User: The target is an iron transporter from Eggerthellaceae, possibly just one domain of it, and the binder is a nanobody, numbered sequentially along its chain.

Target: MEVTLQGGTGKATVESPAKILADNGAMTAVIVWSSPNYDKMVVGGVEYLPVPRAGNSTFEIPVSALDVDIPIQAETTAMSEPHMIDYTLHFDSSTLK

Starting design: QVQLQESGGGLVQAGDSLRLSCTTSGSSFRLSYFGWFRQAPGEEREFGASIDVFGDTSYADSVKGRFTISRDNAKNTVYLQMNSLKAEDTAVYYCAAYRRRRGGLRGSEEYWGQGTQVTVSS

The predicted pose of the binder on its target:
Amino acid sequence: MEVTLQGGTGKATVESPAKILADNGAMTAVIVWSSPNYDKMVVGGVEYLPVPRAGNSTFEIPVSALDVDIPIQAETTAMSEPHMIDYTLHFDSSTLK
Amino acid sequence: QVQLQESGGGLVQAGDSLRLSCTTSGSSFRLSYFGWFRQAPGEEREFGASIDVFGDTSYADSVKGRFTISRDNAKNTVYLQMNSLKAEDTAVYYCAAYRRRRGGLRGSEEYWGQGTQVTVSS
């Protein structure tokens, strides 16, 4: 499913399409950041840790809505101190089979 | 809760192969990501290999081409096939599982085994 990230300085991206896992009538997206320096995501007030993967930071998060901007936060360790940054994710339903 | 039990470690010679196993107890094996990590004496624990719920794999550059991670959902077991072992592969190897958790402020859970020693003599 095509996914778009917005926010921060605009330099960060996520891989698109995102893999989708069905989980008891709910959807989970696999979010792969453009950098290995993200160590936490917050979605709907819930904190997520990265899954094990070489390279870029990867998370499993719920898909709560399609075709709208979903507010999220993510923490980067690329700077001298960890920073939580506000982003949005957008999942495009037209690419869902 | 999830419990992980590693096995298959031992002392081998360079060039040999070993297969590590990680058996899980508890529900949701199919919904878990699994990883193998290793820690050499005096070093920090480092990523070796992972397998996601789709069966897609990822490897550290140091083991790519020599190690293969796999999963057997029927046996609730994750394997690490280690070929062409080198002295620098000597470490304690840990199995880890990651899965989504519903409810509460934490949406992810991680579990670790106790580790199995692999020693490669030259």

How does this design sit?

Model: All structures and effects on binding here are computed estimates, untested by experiment. The nanobody lies along a target strand and the loop that follows, from E47 to A54. Its Y33, F37, F47, S50 and Y98 surround target P52, and Y33 also hydrogen-bonds to target E60.

In CDR3, the backbones of L105 and G107 hydrogen-bond to the backbone of target E47, while S108 bonds to that of L49 and R100 reaches T28. In CDR2, D52 and D56 form salt bridges with target K19, and F54 rests against K19, I20 and L21.

User: Call the running best the template, beginning with this design. What do G35K and L105S do?

Model: The variant ranks worse, and the template stays. Binder G35 in CDR1 only grazes target P52, and L105 bonds to the target through its backbone. The variant has no reliable pose, so its contacts are unknown. Lysine may crowd the space near P52, but the swaps cannot be separated.

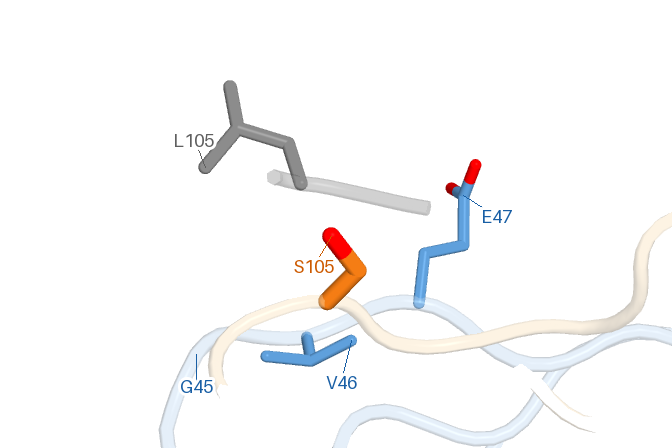
L105S laid onto the template's pose near target G45, V46 and E47, with the old side chain gray, the new one orange and the target blue. Throughout, dashed lines are the polar contacts of just the one model drawn; the description keeps to bonds found in a majority of the models.

User: What about S50W with L105M?

Model: This is expected to be a weaker binder, so neither swap is kept. In the template, S50 touches target P52 and bonds to its backbone, while L105 pairs with target E47. The model cannot place the variant with confidence. Tryptophan may be too large for serine's spot, though methionine could contribute.

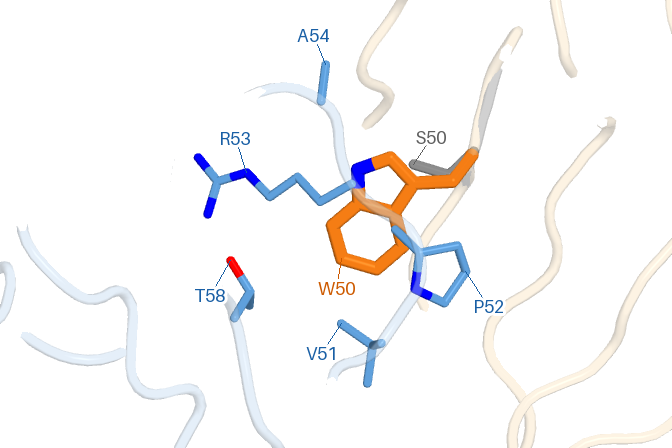
S50W laid onto the template's pose beside target V51, P52, R53 and A54.

User: And L105G with S108Y?

Model: The pair is predicted to be harmful and is dropped. Binder S108 lies against target Y48 and L49, close to where L105 bonds to E47. No dependable pose emerges after the swaps. Glycine could loosen CDR3, and tyrosine could alter its fit along the strand.

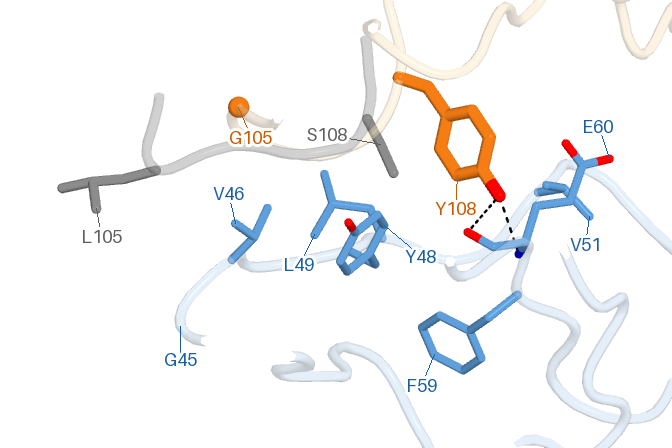
S108Y and L105G, with target G45, V46, Y48 and L49.

User: How do S32T and L105P fare?

Model: The modelled interaction gets much stronger, and this becomes the template. Binder position 32 has no lasting target contact either way, and P105 keeps the backbone bond to target E47. Binder Y98 gains contact and a backbone hydrogen bond at target L49, and S58 meets target A54. Binder Y33 loses P52, and R100 loses its bond to T28. Proline restricts the backbone and may hold CDR3 in a suitable shape, but its effect is not isolated from S32T.

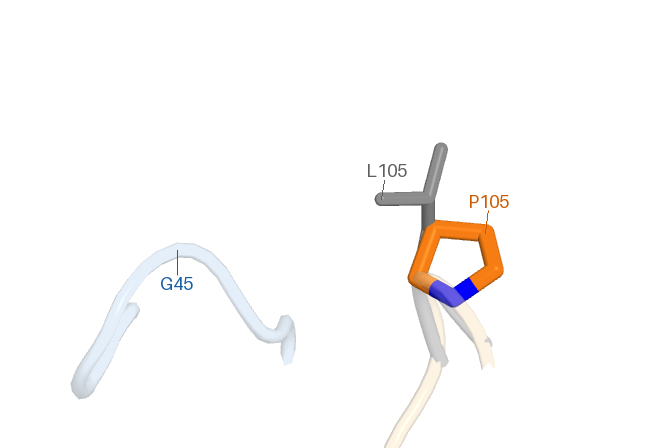
L105P beside target G45.

User: What happens with F54Y, D56H and S58W?

Model: The variant is far less likely to bind, by the model, and is discarded. In the template's CDR2, F54 touches target K19 and L21, D56 pairs with K19, and S58 bonds to the backbone of target A54. The new pose is uncertain. Histidine removes a negative charge and tryptophan adds bulk, so several causes are plausible.

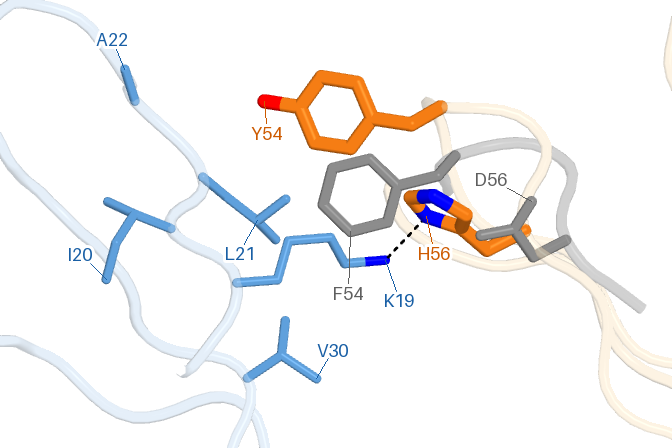
F54Y and D56H near target K19, I20 and L21.

User: What does E110Y do alone?

Model: It ranks far better and joins the template. Binder E110 in CDR3 only brushes target L49, whereas Y110 lies against L49 and P52 and hydrogen-bonds to the backbone of P50. An aromatic ring with a polar tip probably suits this loop, which offers nonpolar side chains and an accessible backbone.

Binder Y33 and F47 also gain contact with target P52, and S58 with target R53. The predicted gain comes despite binder V53 and F54 leaving target L21, and F54 leaving K19.

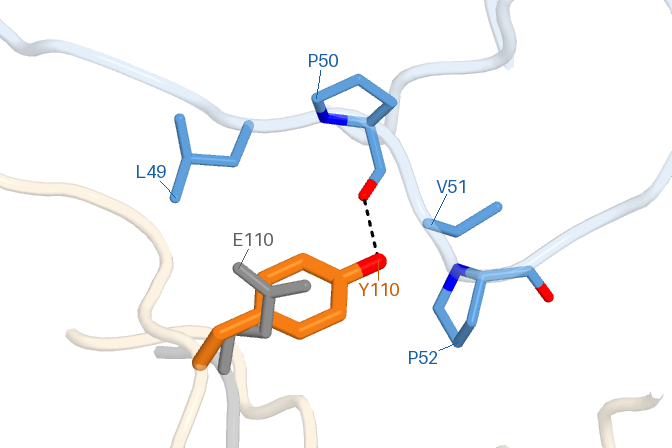
E110Y with target L49, P50, V51 and P52.

User: And G107D with Y110E?

Model: Together they are predicted to be very harmful, so the template holds. Binder position 110 returns to glutamate, giving up the ring on target L49 and P52. Aspartate at 107 puts a negative charge where glycine bonds to the acidic target E47. Either could matter, and no trustworthy pose shows which.

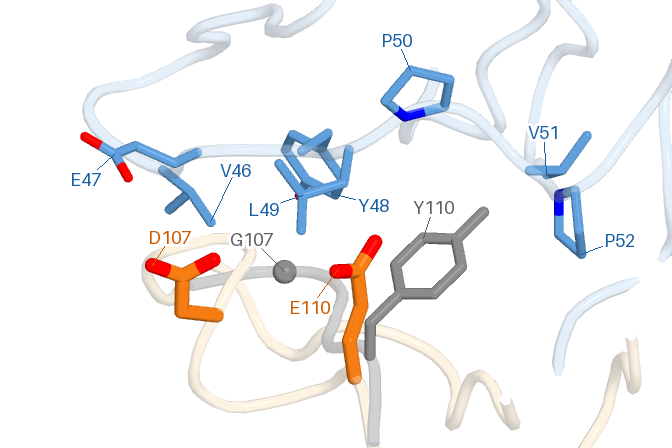
Y110E and G107D laid onto the template's pose along target V46 through P52.

User: How about Y98F, G107W and Y110F?

Model: This is expected to be a much weaker binder and is not kept. The template's Y98 touches target V51 and P52, Y110 bonds to P50, and G107 bonds to E47. The variant's placement is unresolved. Phenylalanine keeps each ring but lacks the hydroxyl, while tryptophan may crowd the strand, so the loss cannot be assigned to the hydroxyls alone.

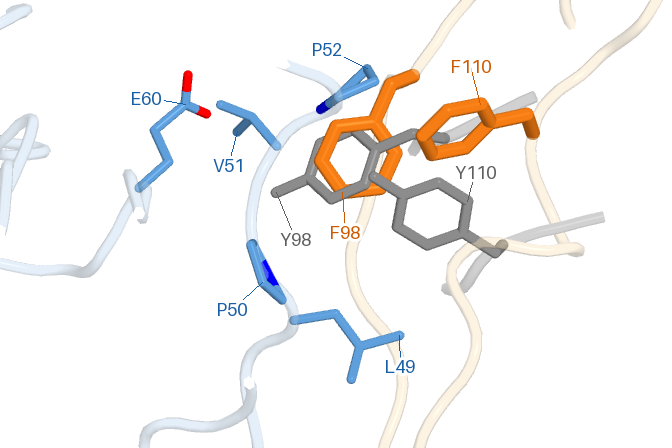
Y98F and Y110F near target L49, P50, V51 and P52.

User: What comes of S50A, V53R and R101L?

Model: The combination is predicted to be helpful, and all three enter the template. Binder A50 still touches target P52, although serine's hydrogen bond is gone, so a small nonpolar group seems sufficient. Binder R53 just reaches target L21, where valine has no steady contact, and position 101 stays off the target.

Binder F54 regains target L21, while F47 loses target P52 and S58 loses target R53. These contacts do not clearly explain the gain or single out a swap.

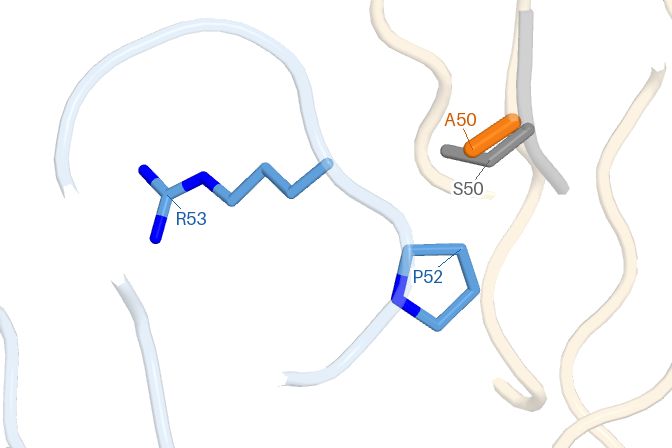
S50A beside target P52 and R53.

User: What about R100V?

Model: The modelled interaction gets weaker, so R100 stays. Arginine hydrogen-bonds to target T28, whereas valine merely touches target E60, and binder Y33 loses contact with E60. Binder R53 gains a salt bridge to E60, F37 meets target P52, and F54 meets target K19, without making up the difference. A long polar side chain seems better suited to this partly acidic patch.

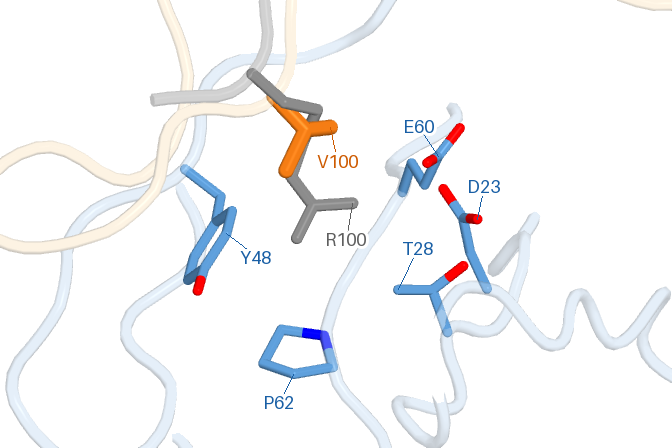
R100V among target D23, T28, Y48, E60 and P62.

User: And Y98F with S108K?

Model: The design ranks far worse, leaving the template unchanged. Binder Y98 runs along target P50, V51 and P52, and S108 bonds to the backbone of L49. With both replaced, the model finds no convincing pose. The missing tyrosine hydroxyl or the long, charged lysine could be responsible.

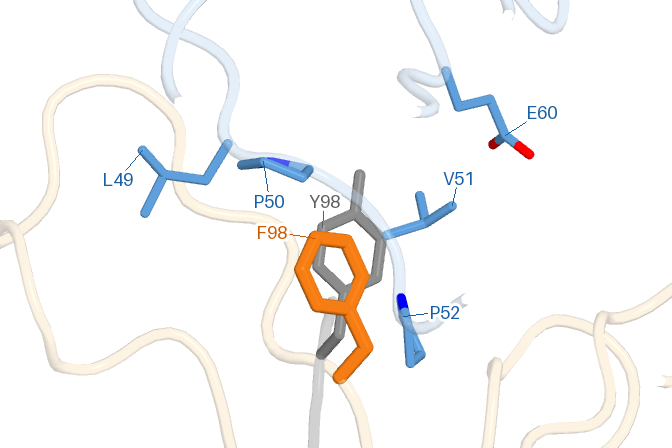
Y98F near target L49, P50, V51, P52 and E60.

User: What do F54N, Y59I and G107P do?

Model: They make the design much less likely to bind, by the model, and are dropped. Binder N54 loses phenylalanine's contact with target L21, while position 59 still only skims target A54. Binder P107 touches target V46, but both it and P105 lose their backbone bonds to E47.

Proline has no backbone NH to donate, which may undo the pairing, though the swap is not isolated. New contacts from binder F37 and F47 to target P52, and S58 to target R53, do not compensate.

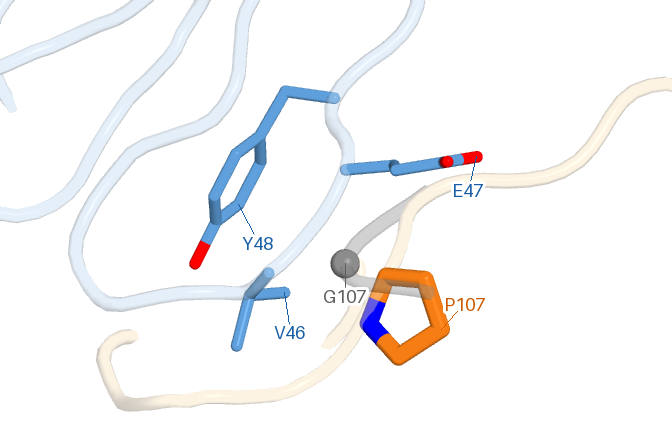
G107P beside target V46, E47 and Y48.

User: How does Y110D fare?

Model: It is predicted to be very harmful, and Y110 is retained. The variant has no reliable pose. Aspartate is probably too short and charged to replace a ring that covers target L49 and P52 and reaches the backbone of P50. This single swap fits the earlier predicted gain from E110Y.

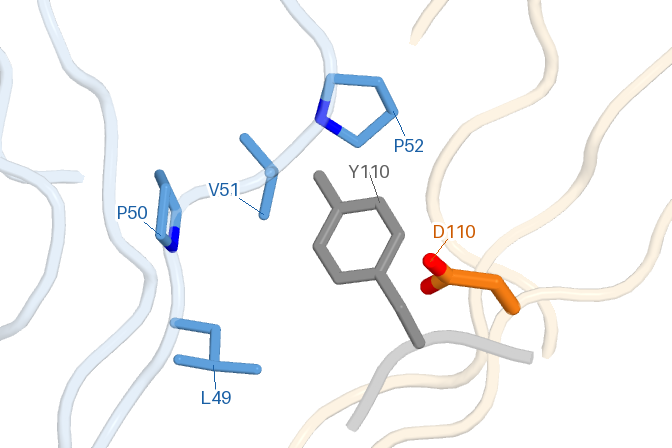
Y110D with target L49, P50, V51 and P52.

User: And Y59A?

Model: It is predicted to be harmless, ranking about the same, and the template keeps Y59. Either side chain at this CDR2 position has only marginal contact with target A54, so the ring appears to add little.

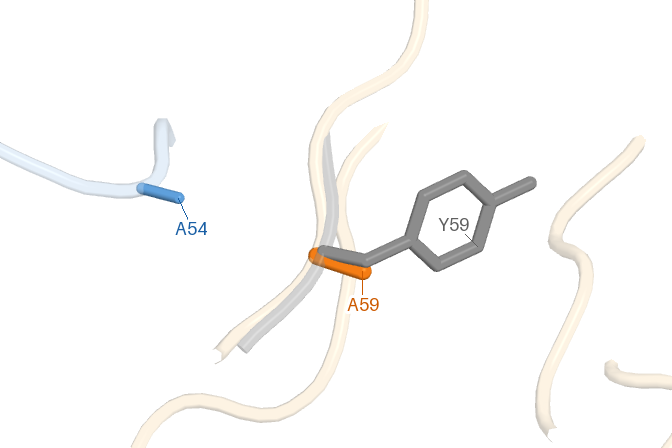
Y59A near target A54.

User: What happens with S58R, G107K and Y110T?

Model: The result is expected to be a far weaker binder and is set aside. In the template, these binder positions bond to the target backbone at A54, E47 and P50, respectively. The variant cannot be placed confidently. Losing the ring at 110 may be enough, but the long, charged side chains at 58 and 107 could also interfere.

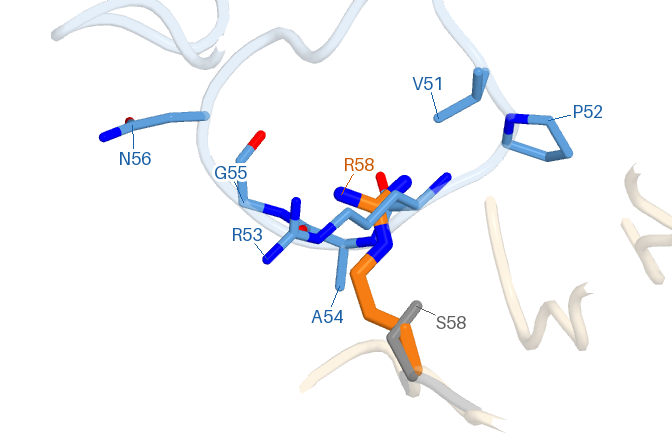
S58R laid onto the template's pose near target P52, R53, A54 and G55.

User: What about R53T, S108Y and Y110D?

Model: The modelled interaction gets much weaker, and the template stands. Binder T53 loses arginine's light touch on target L21. Binder Y108 spreads over target E47, Y48 and L49 but lacks serine's bond to L49, and D110 has no lasting target contact.

Binder D56 gains a salt bridge to target K19, and R100 trades its bond to T28 for a salt bridge to E60. Since Y110D alone is predicted to be very harmful, it could account for the decline.

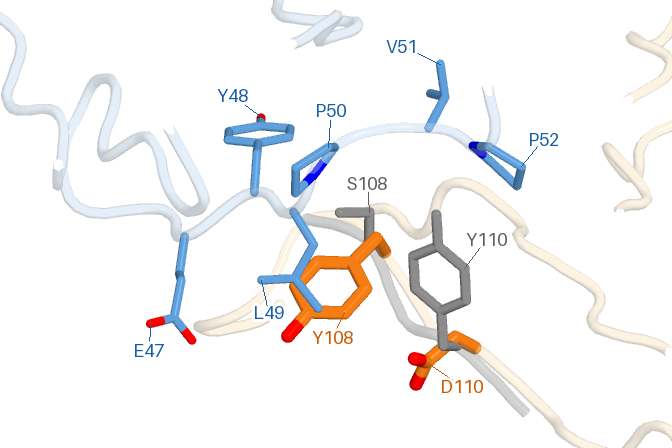
S108Y and Y110D along target E47 through P52.

User: And R106L?

Model: The modelled interaction is essentially unchanged, so the swap is not adopted. Binder R106 in CDR3 only grazes target V46 and E47. Leucine rests against E47, and binder R100 gains a salt bridge to target E60, yet these added contacts bring no clear predicted benefit.

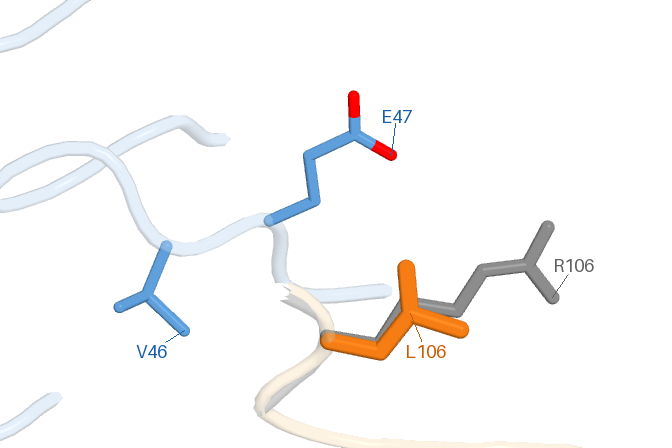
R106L beside target V46 and E47.

User: Which design is best overall?

Model: The template carrying S32T, S50A, V53R, R101L, L105P and E110Y. It ranks far better than the start, and its predicted interface is confident.

Final design: QVQLQESGGGLVQAGDSLRLSCTTSGSSFRLTYFGWFRQAPGEEREFGAAIDRFGDTSYADSVKGRFTISRDNAKNTVYLQMNSLKAEDTAVYYCAAYRRLRGGPRGSEYYWGQGTQVTVSS

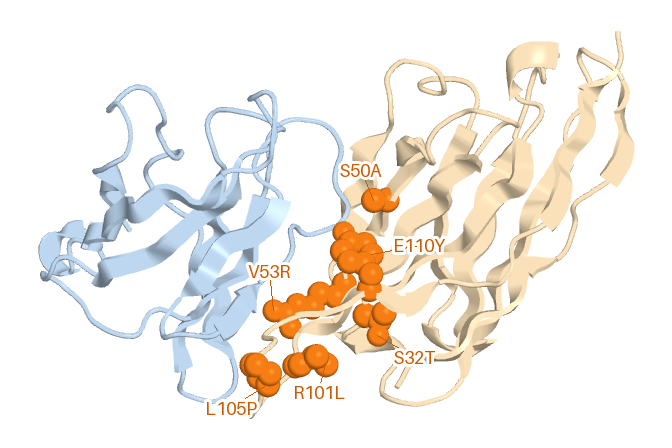
The whole final complex, with the target pale blue, the binder pale orange and side chains that differ from the start as orange spheres.

User: What does this target want from a binder?

Model: The predictions favor aromatic side chains around the target's L49 to P52 loop. The clearest case is binder Y110, combining nonpolar contact with a hydrogen bond to the target backbone. Binder Y33 and Y98 also cover this loop, with a small residue such as alanine at 50.

Along the target's E47 strand, they favor backbone pairing through binder P105 and G107, followed by S108 bonding to target L49. Around the edges, binder R100 reaches target T28, F54 meets L21, F47 lies on target R53 and A54, and S58 bonds to A54. Binder positions 59 and 106 tolerate the single swaps tried.

The predictions argue most directly against acidic residues at binder position 110 and valine at 100. Replacing G107, removing the hydroxyl of Y98, or adding bulk at 35, 50, 58 or 108 also looks unfavorable, though that evidence comes only from combined swaps.